Researcher: How can a binder grip a mostly helical patch where small nonpolar side chains, which offer little surface to bury, sit among acidic ones that favor water? That is the problem at this site on a stress-response A/B barrel domain-containing protein from Dikarya.

The target sequence is: MAPVTRFAAFKYKPGTTNEQKRASLDGLIKLYEDNAHMVDVGPRGGANNSTEGFDKGFDVVFTVVFKSKAHRDEFVPDPAHLAYKESIMSIVEDVIVYDYEEGVFGY

The starting minibinder, of 89 residues, is: ELSKEEREKLLKEADKEIDALKELYVILKENATLKDVEEVQKKRNEMIEKYSKAARESPEILAKMAEIIALGPLFNEIAKAAKERAAKQ

Folding the sequences together gives this model.
């Protein structure tokens, strides 16, 4: 089964404190630790330090490699994932999520 | 692994908590302060986290968790109204 990479980026609401940002990071790390059976790599990520003006205002990115499409499909509706998503609603203005298989472009 | 007794206990707790959240919505809907709503949303998120592990093993607990999640928008409306009232003071 081919691995599936998830790319996710958050844009924080104005006024989000560093403590709130840290809590959301710790929650994300715990989410994937508790679901390690689904994951080959990650989460890996960091705060945006791009200088070219193409970041669209997003503040932080994370990547995760799921072991397979089936594991990604198991993760998406997982209750711990849903709880995490709800827990960050007060501090996140916008989210980007792309899932892809390495090397698969369709063209 | 979730036992039958643990599952039944969690379902009873979830029902009570869902009923309490619904009652709080009715009470707070017209006159909540922003602090009142923030406290409710914190408790609601704690409840959601509490049930998230057990929900993997129980469709009934998952459904309760989904009910608790679905109440969030109602409290968001109250928070917006509370912010508007506070801004006019």
């Amino acid at each position: 089964m081919a691995p599936v990479t998830r790319f996710a980026a958050f844009k924080y609401k104005p006024g989000t404190t560093n403590e709130q940002k840290r809590a959301s990071l710790d929650g994300l790390i715990k989410l994937y630790e508790d679901n390690a059976h689904m994951v080959d790599v990650g989460p890996r990520g960091g705060a945006n330090n791009s200088t070219e003006g193409f970041d669209k205002g997003f503040d932080v990115v994370f990547t995760v490699v799921f072991k397979s499409k089936a594991h990604r499909d198991e993760f998406v509706p997982d209750p711990a994932h849903l709880a995490y998503k709800e827990s960050i609603m007060s501090i996140v203005e916008d989210v980007i999520v792309y899932d892809y298989e390495e090397g698969v472009f369709g063209y | 692994e979730l036992s039958k007794e643990e599952r039944e206990k969690l379902l009873k707790e979830a029902d009570k908590e869902i009923d309490a959240l619904k009652e709080l919505y009715v009470i707070l809907k017209e006159n909540a302060t922003l602090k009142d709503v923030e406290e409710v949303q914190k408790k609601r998120n704690e409840m959601i986290e509490k049930y998230s592990k057990a929900a993997r093993e129980s469709p009934e607990i998952l459904a309760k968790m989904a009910e608790i999640i679905a109440l969030g928008p109602l409290f968001n409306e109250i928070a917006k109204a509370a912010k508007e009232r506070a801004a006019k003071q």

Modeller: It has to match both shape and charge. Every structure and binding effect here is inferred by computation, not measured. Each mutant is compared with the parent sequence, meaning the best design so far, and mutations are always in the binder.

Researcher: L62, on the binder's third helix, rests against target P79. What does L62I do?

Modeller: Computed binding goes down, and no reliable pose emerges. Isoleucine is similarly nonpolar, so its branching near the backbone may be the difficulty.

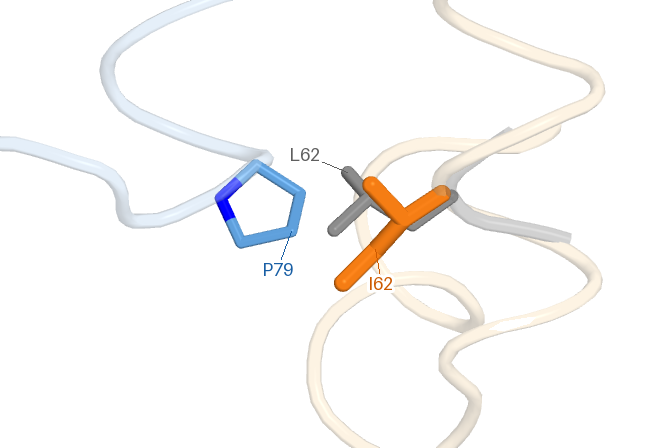
L62I overlaid on the parent's pose near target P79, with the old side chain gray, the new one orange and target residues blue. Here and below, any dashes link polar atoms that lie close in one sampled model; the description keeps to bonds found in a majority of the models.

Researcher: On the second helix, R44 forms a salt bridge with target E86, and A55 touches target P79. What about R44G+A55S?

Modeller: It is a poorer predicted binder, with no dependable placement. Glycine removes the charge and serine puts a hydroxyl by a nonpolar ring; either could be responsible.

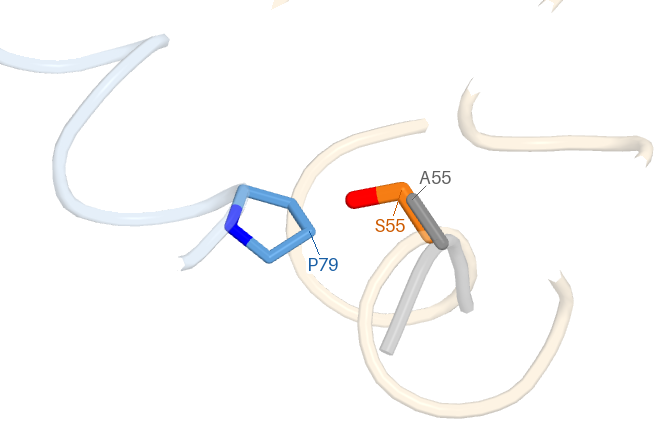
A55S overlaid on the parent's pose beside target P79.

Researcher: N45 grazes target E86 and S87. R56 hydrogen-bonds to target N35, pairs with D78 and lies against P79. How does N45I+R56I fare?

Modeller: The pair is predicted to weaken binding, and the pose is uncertain. Isoleucine cannot replace the polar bonds of R56, a plausible cause, though this mutant doesn't separate the mutations.

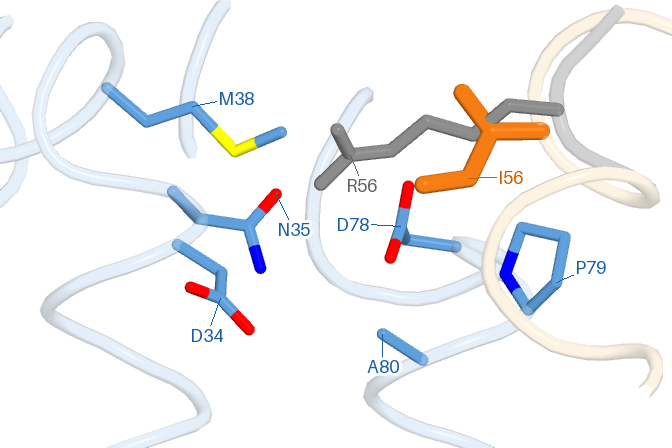
R56I overlaid on the parent's pose near target N35, D78 and P79.

Researcher: S52 also sits against target P79. And S52A?

Modeller: Computed binding is about the same, so the parent sequence stays. Alanine still meets P79, suggesting the hydroxyl is dispensable, while binder M65 loses contact with target L82.

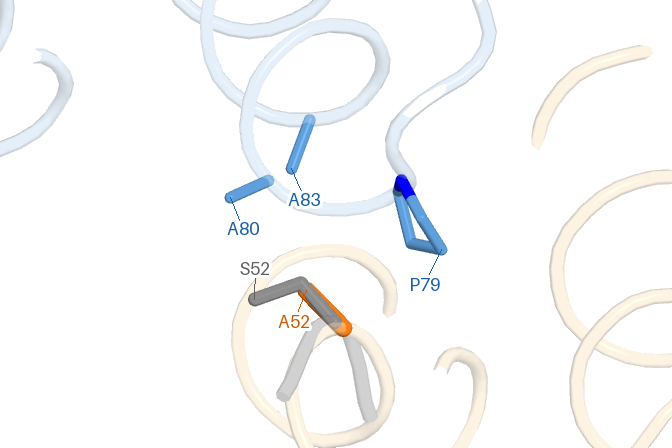
S52A beside target P79, A80 and A83.

Researcher: E49 only brushes target A83, whereas M65, on the third helix, covers target P79, L82 and A83. What happens with E49L+M65N?

Modeller: That is computed to be unfavorable, leaving no trustworthy pose. A short, polar asparagine probably suits that nonpolar patch poorly, but the leucine may contribute.

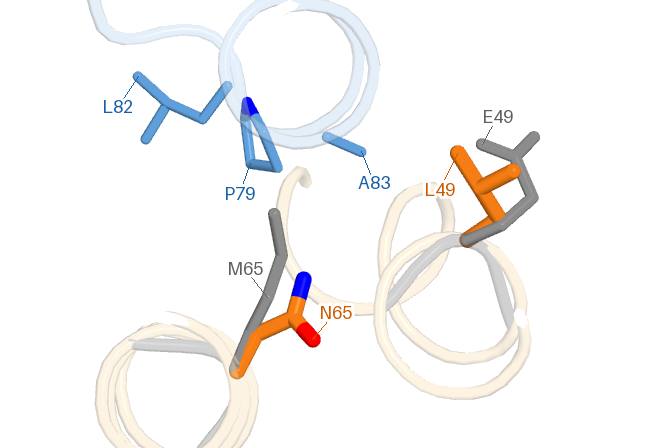
E49L+M65N overlaid on the parent's pose near target P79, L82 and A83.

Researcher: What about R44S alone, at the arginine that leans on and pairs with target E86?

Modeller: It is predicted to diminish binding, and the binder's position becomes unclear. Serine has neither the reach nor the charge of arginine, which suggests that the E86 pairing matters.

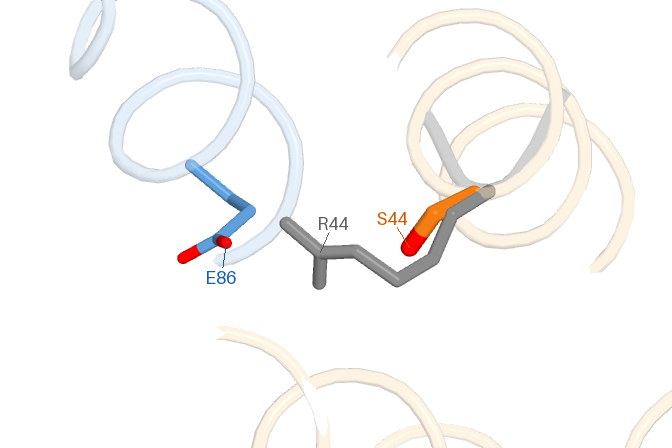
R44S overlaid on the parent's pose beside target E86.

Researcher: E49D+S52A shortens the acid skimming target A83 and trims the serine on target P79. What follows?

Modeller: Predicted binding is essentially unchanged, and neither mutation is kept. D49 still scarcely reaches A83, A52 stays on P79, and binder M65 again loses target L82. One marginal acid seems as good as another.

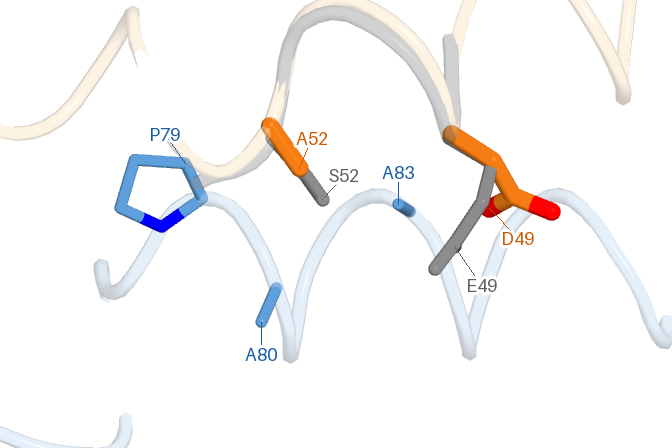
E49D+S52A with target P79, A80 and A83.

Researcher: I48, on the second helix, nestles against target A83 and E86. How does I48K do?

Modeller: Computed binding drops, with no convincing pose. Lysine could in principle pair with E86, but compact nonpolar packing appears more valuable here.

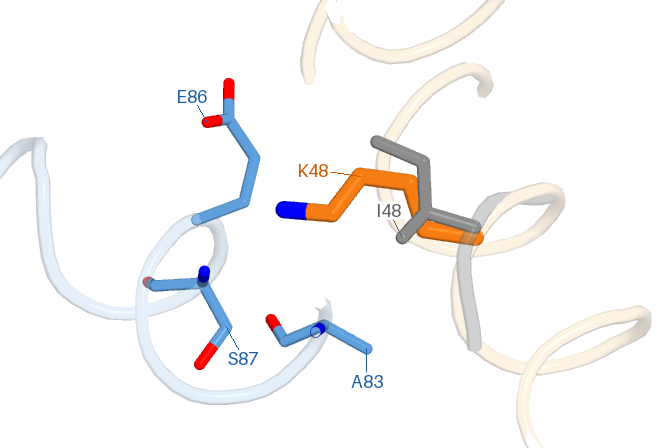
I48K overlaid on the parent's pose near target A83, E86 and S87.

Researcher: E49M+R56Y replaces the glutamate near target A83 and the arginine on target N35, D78 and P79. What is the result?

Modeller: This mutant is a poorer predicted binder, and its contacts can't be assigned reliably. Tyrosine might cover proline but cannot form a salt bridge with D78, a possible explanation that leaves methionine's part open.

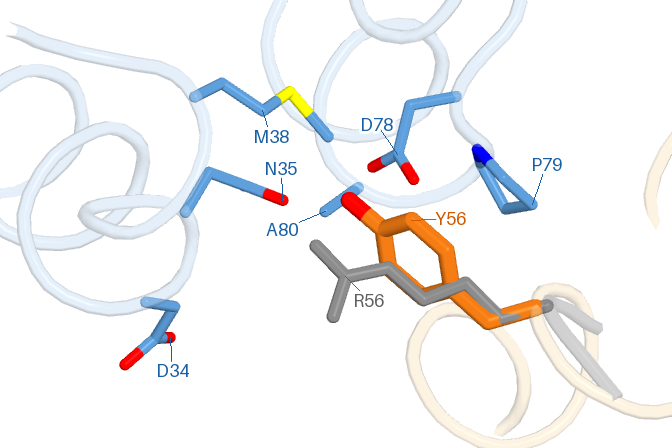
R56Y overlaid on the parent's pose near target N35, D78 and P79.

Researcher: And R44L+R56M, changing the arginines paired with target E86 and D78?

Modeller: Together they are predicted to weaken binding, and no pose is secure. Nonpolar replacements presumably leave both target acids without partners.

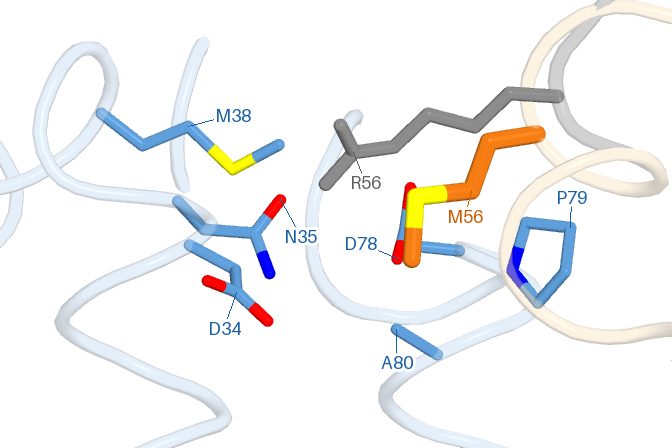
R56M overlaid on the parent's pose near target N35, D78 and P79.

Researcher: What does E49Y+S52A do, where glutamate skims target A83 and serine meets target P79?

Modeller: Computed binding goes up, and this becomes the parent sequence. Y49 lies against target A83 and S87 and hydrogen-bonds to S87, while A52 keeps P79. Since S52A alone is neutral, the gain probably comes from the ring covering surface that glutamate hardly uses.

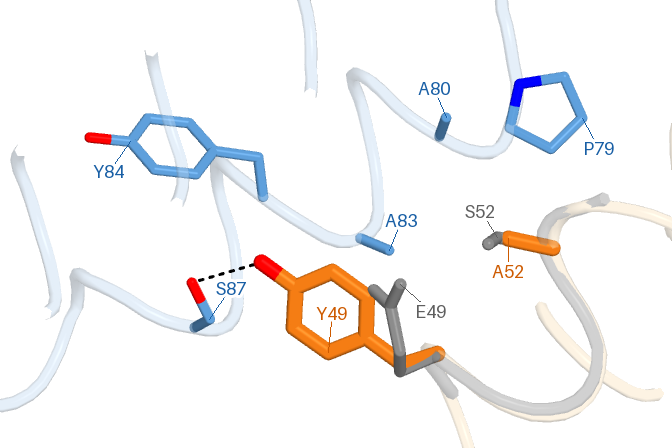
E49Y+S52A with target P79, A83, Y84 and S87.

Researcher: Y49 now has those contacts, and M65 touches target P79 and A83. What about Y49F+M65V?

Modeller: Computed binding falls sharply, without a credible pose. Phenylalanine lacks the hydroxyl that bonds to target S87, and valine is shorter than methionine and less suited to a helix. Their shares of the loss can't be separated.

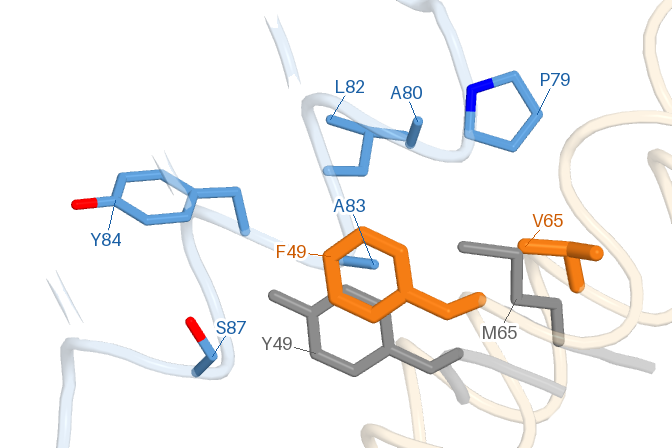
Y49F+M65V with target P79, L82, A83 and S87.

Researcher: How does N45I fare alone, given that this second-helix asparagine only grazes target E86 and S87?

Modeller: It is predicted to boost binding and joins the parent sequence. I45 presses against both residues, apparently turning a loose approach into useful packing. That points to R56I as the liability in N45I+R56I, although the parent sequence differs.

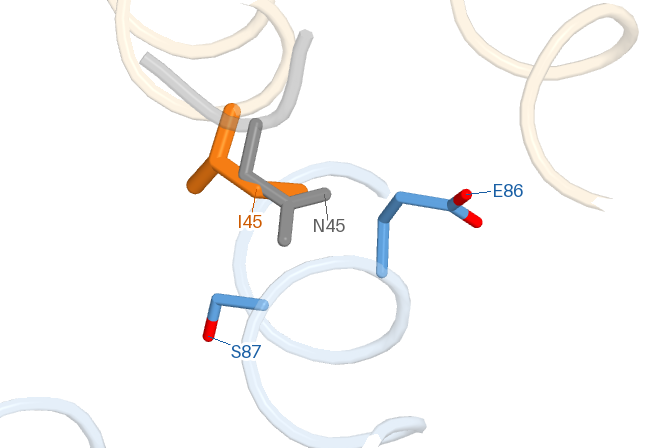
N45I beside target E86 and S87.

Researcher: And M65G, at the methionine over target P79 and A83?

Modeller: It is computed to be strongly unfavorable, and the binder can't be placed with confidence. Removing the side chain likely uncovers the patch, and glycine may also loosen the third helix.

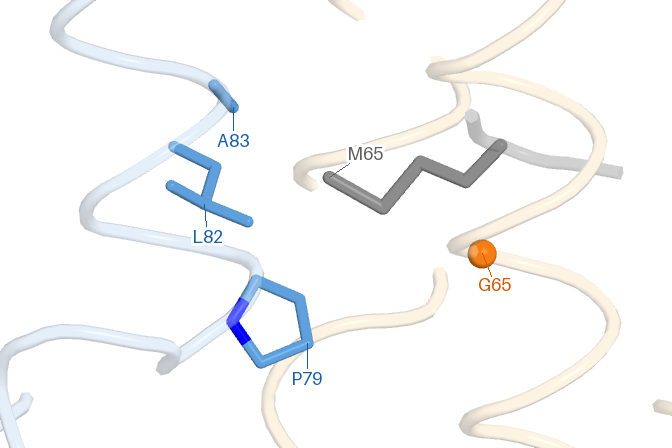
M65G with target P79, L82 and A83.

Researcher: I48 contacts target A83 and E86, and Y49 contacts target A83 and S87. What comes of I48M+Y49N?

Modeller: The combination is predicted to diminish binding. M48 keeps both contacts, but N49 hardly reaches A83. Binder R56 also loses its hydrogen bond to target N35, and binder M65 comes off A83. Losing the ring is a likely cause, though methionine may shift the fit too.

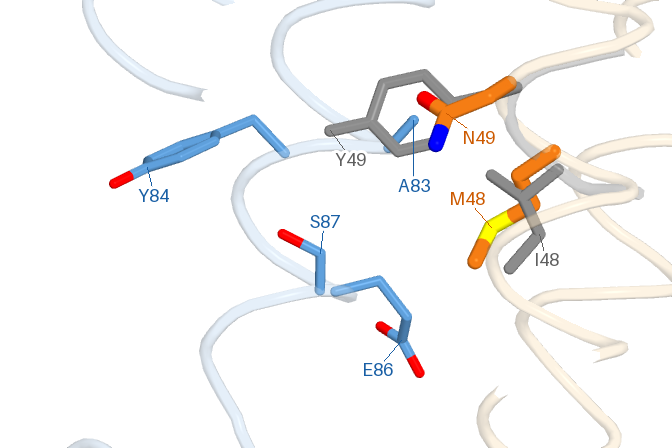
I48M+Y49N with target A83, Y84, E86 and S87.

Researcher: What about I48Y, at that same isoleucine against target A83 and E86?

Modeller: It is a far poorer predicted binder, with no settled pose. The ring may be too bulky where the helices approach closely.

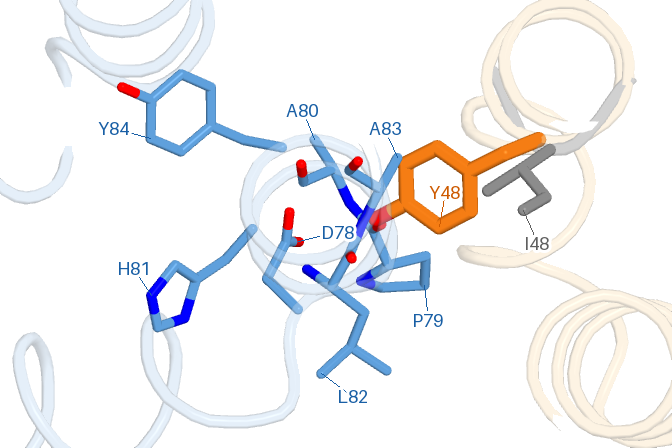
I48Y overlaid on the parent's pose near target P79, L82 and A83.

Researcher: I45N+I48Y changes both isoleucines, which between them cover target A83, E86 and S87. How does it compare?

Modeller: Computed binding goes down steeply, and the pose is again unresolved. Restoring asparagine doesn't rescue the tyrosine, and probably gives up packing of its own.

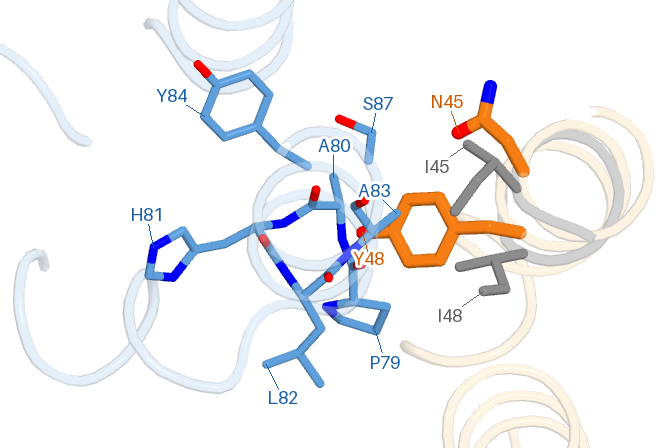
I45N+I48Y overlaid on the parent's pose near target A83, Y84 and S87.

Researcher: Y49E puts glutamate back where the ring lies on target A83 and S87. What happens?

Modeller: The reversal is computed to be unfavorable. E49 makes only glancing contact with both residues. With binder A52 unchanged, this supports a contribution from tyrosine itself.

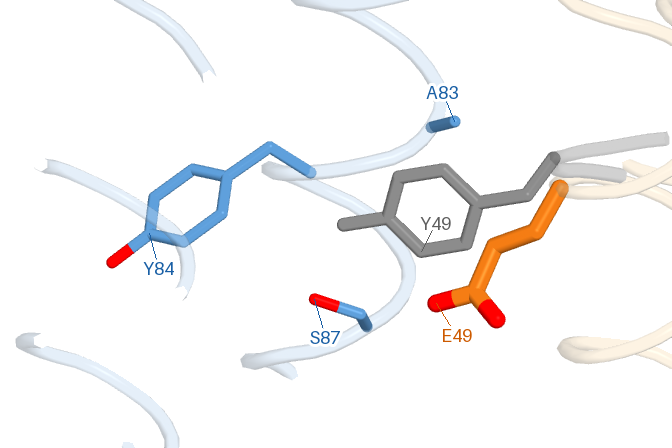
Y49E with target A83, Y84 and S87.

Researcher: N76, on the third helix, has no consistent contact with the target. What does N76R do?

Modeller: It is predicted to strengthen binding greatly, and it is carried forward. R76 forms a salt bridge with target E86 and rests against target M89. Arginine's length likely spans a gap that asparagine cannot, bringing a second positive charge to that acid.

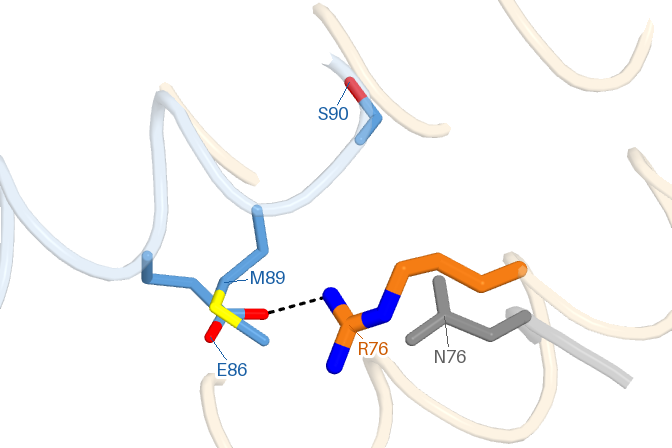
N76R with target E86, M89 and S90.

Researcher: Which design is best overall?

Modeller: The one carrying N45I+E49Y+S52A+N76R, a far better predicted binder than the start, with a confidently modelled interface.

Its sequence is: ELSKEEREKLLKEADKEIDALKELYVILKENATLKDVEEVQKKRIEMIYKYAKAARESPEILAKMAEIIALGPLFREIAKAAKERAAKQ

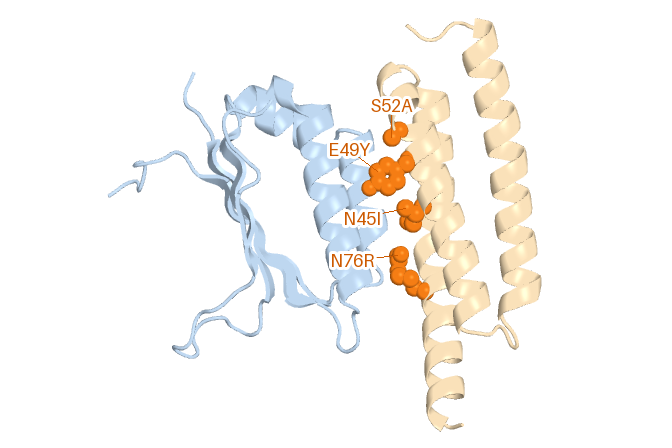
The final complex, with the target pale blue, the binder pale orange and side chains that differ from the start as orange spheres.

Researcher: What does this target want from a binder?

Modeller: The predictions favor a nonpolar middle with arginines at both ends. At one end, binder R56 engages target N35, D78 and P79. At the other, binder R44 and R76 pair with target E86, which binder I69 also touches, and R76 reaches target M89.

Between them, the predictions favor isoleucines at binder positions 45 and 48 and tyrosine at 49, together covering target A83, E86 and S87. The tyrosine's hydrogen bond is absent from the final model, so its ring may matter more. Binder M65 supplies a long nonpolar side chain over target P79 and A83, while the small A52 and A55 sit against P79; serine does about as well at 52.

They argue against removing those arginines, putting lysine or tyrosine at 48, using smaller polar residues at 49, or shortening 65. L62I is also disfavored, although L62 is not among the final contacts. The evidence for positions 55 and 56 is less direct, because they change only alongside other mutations.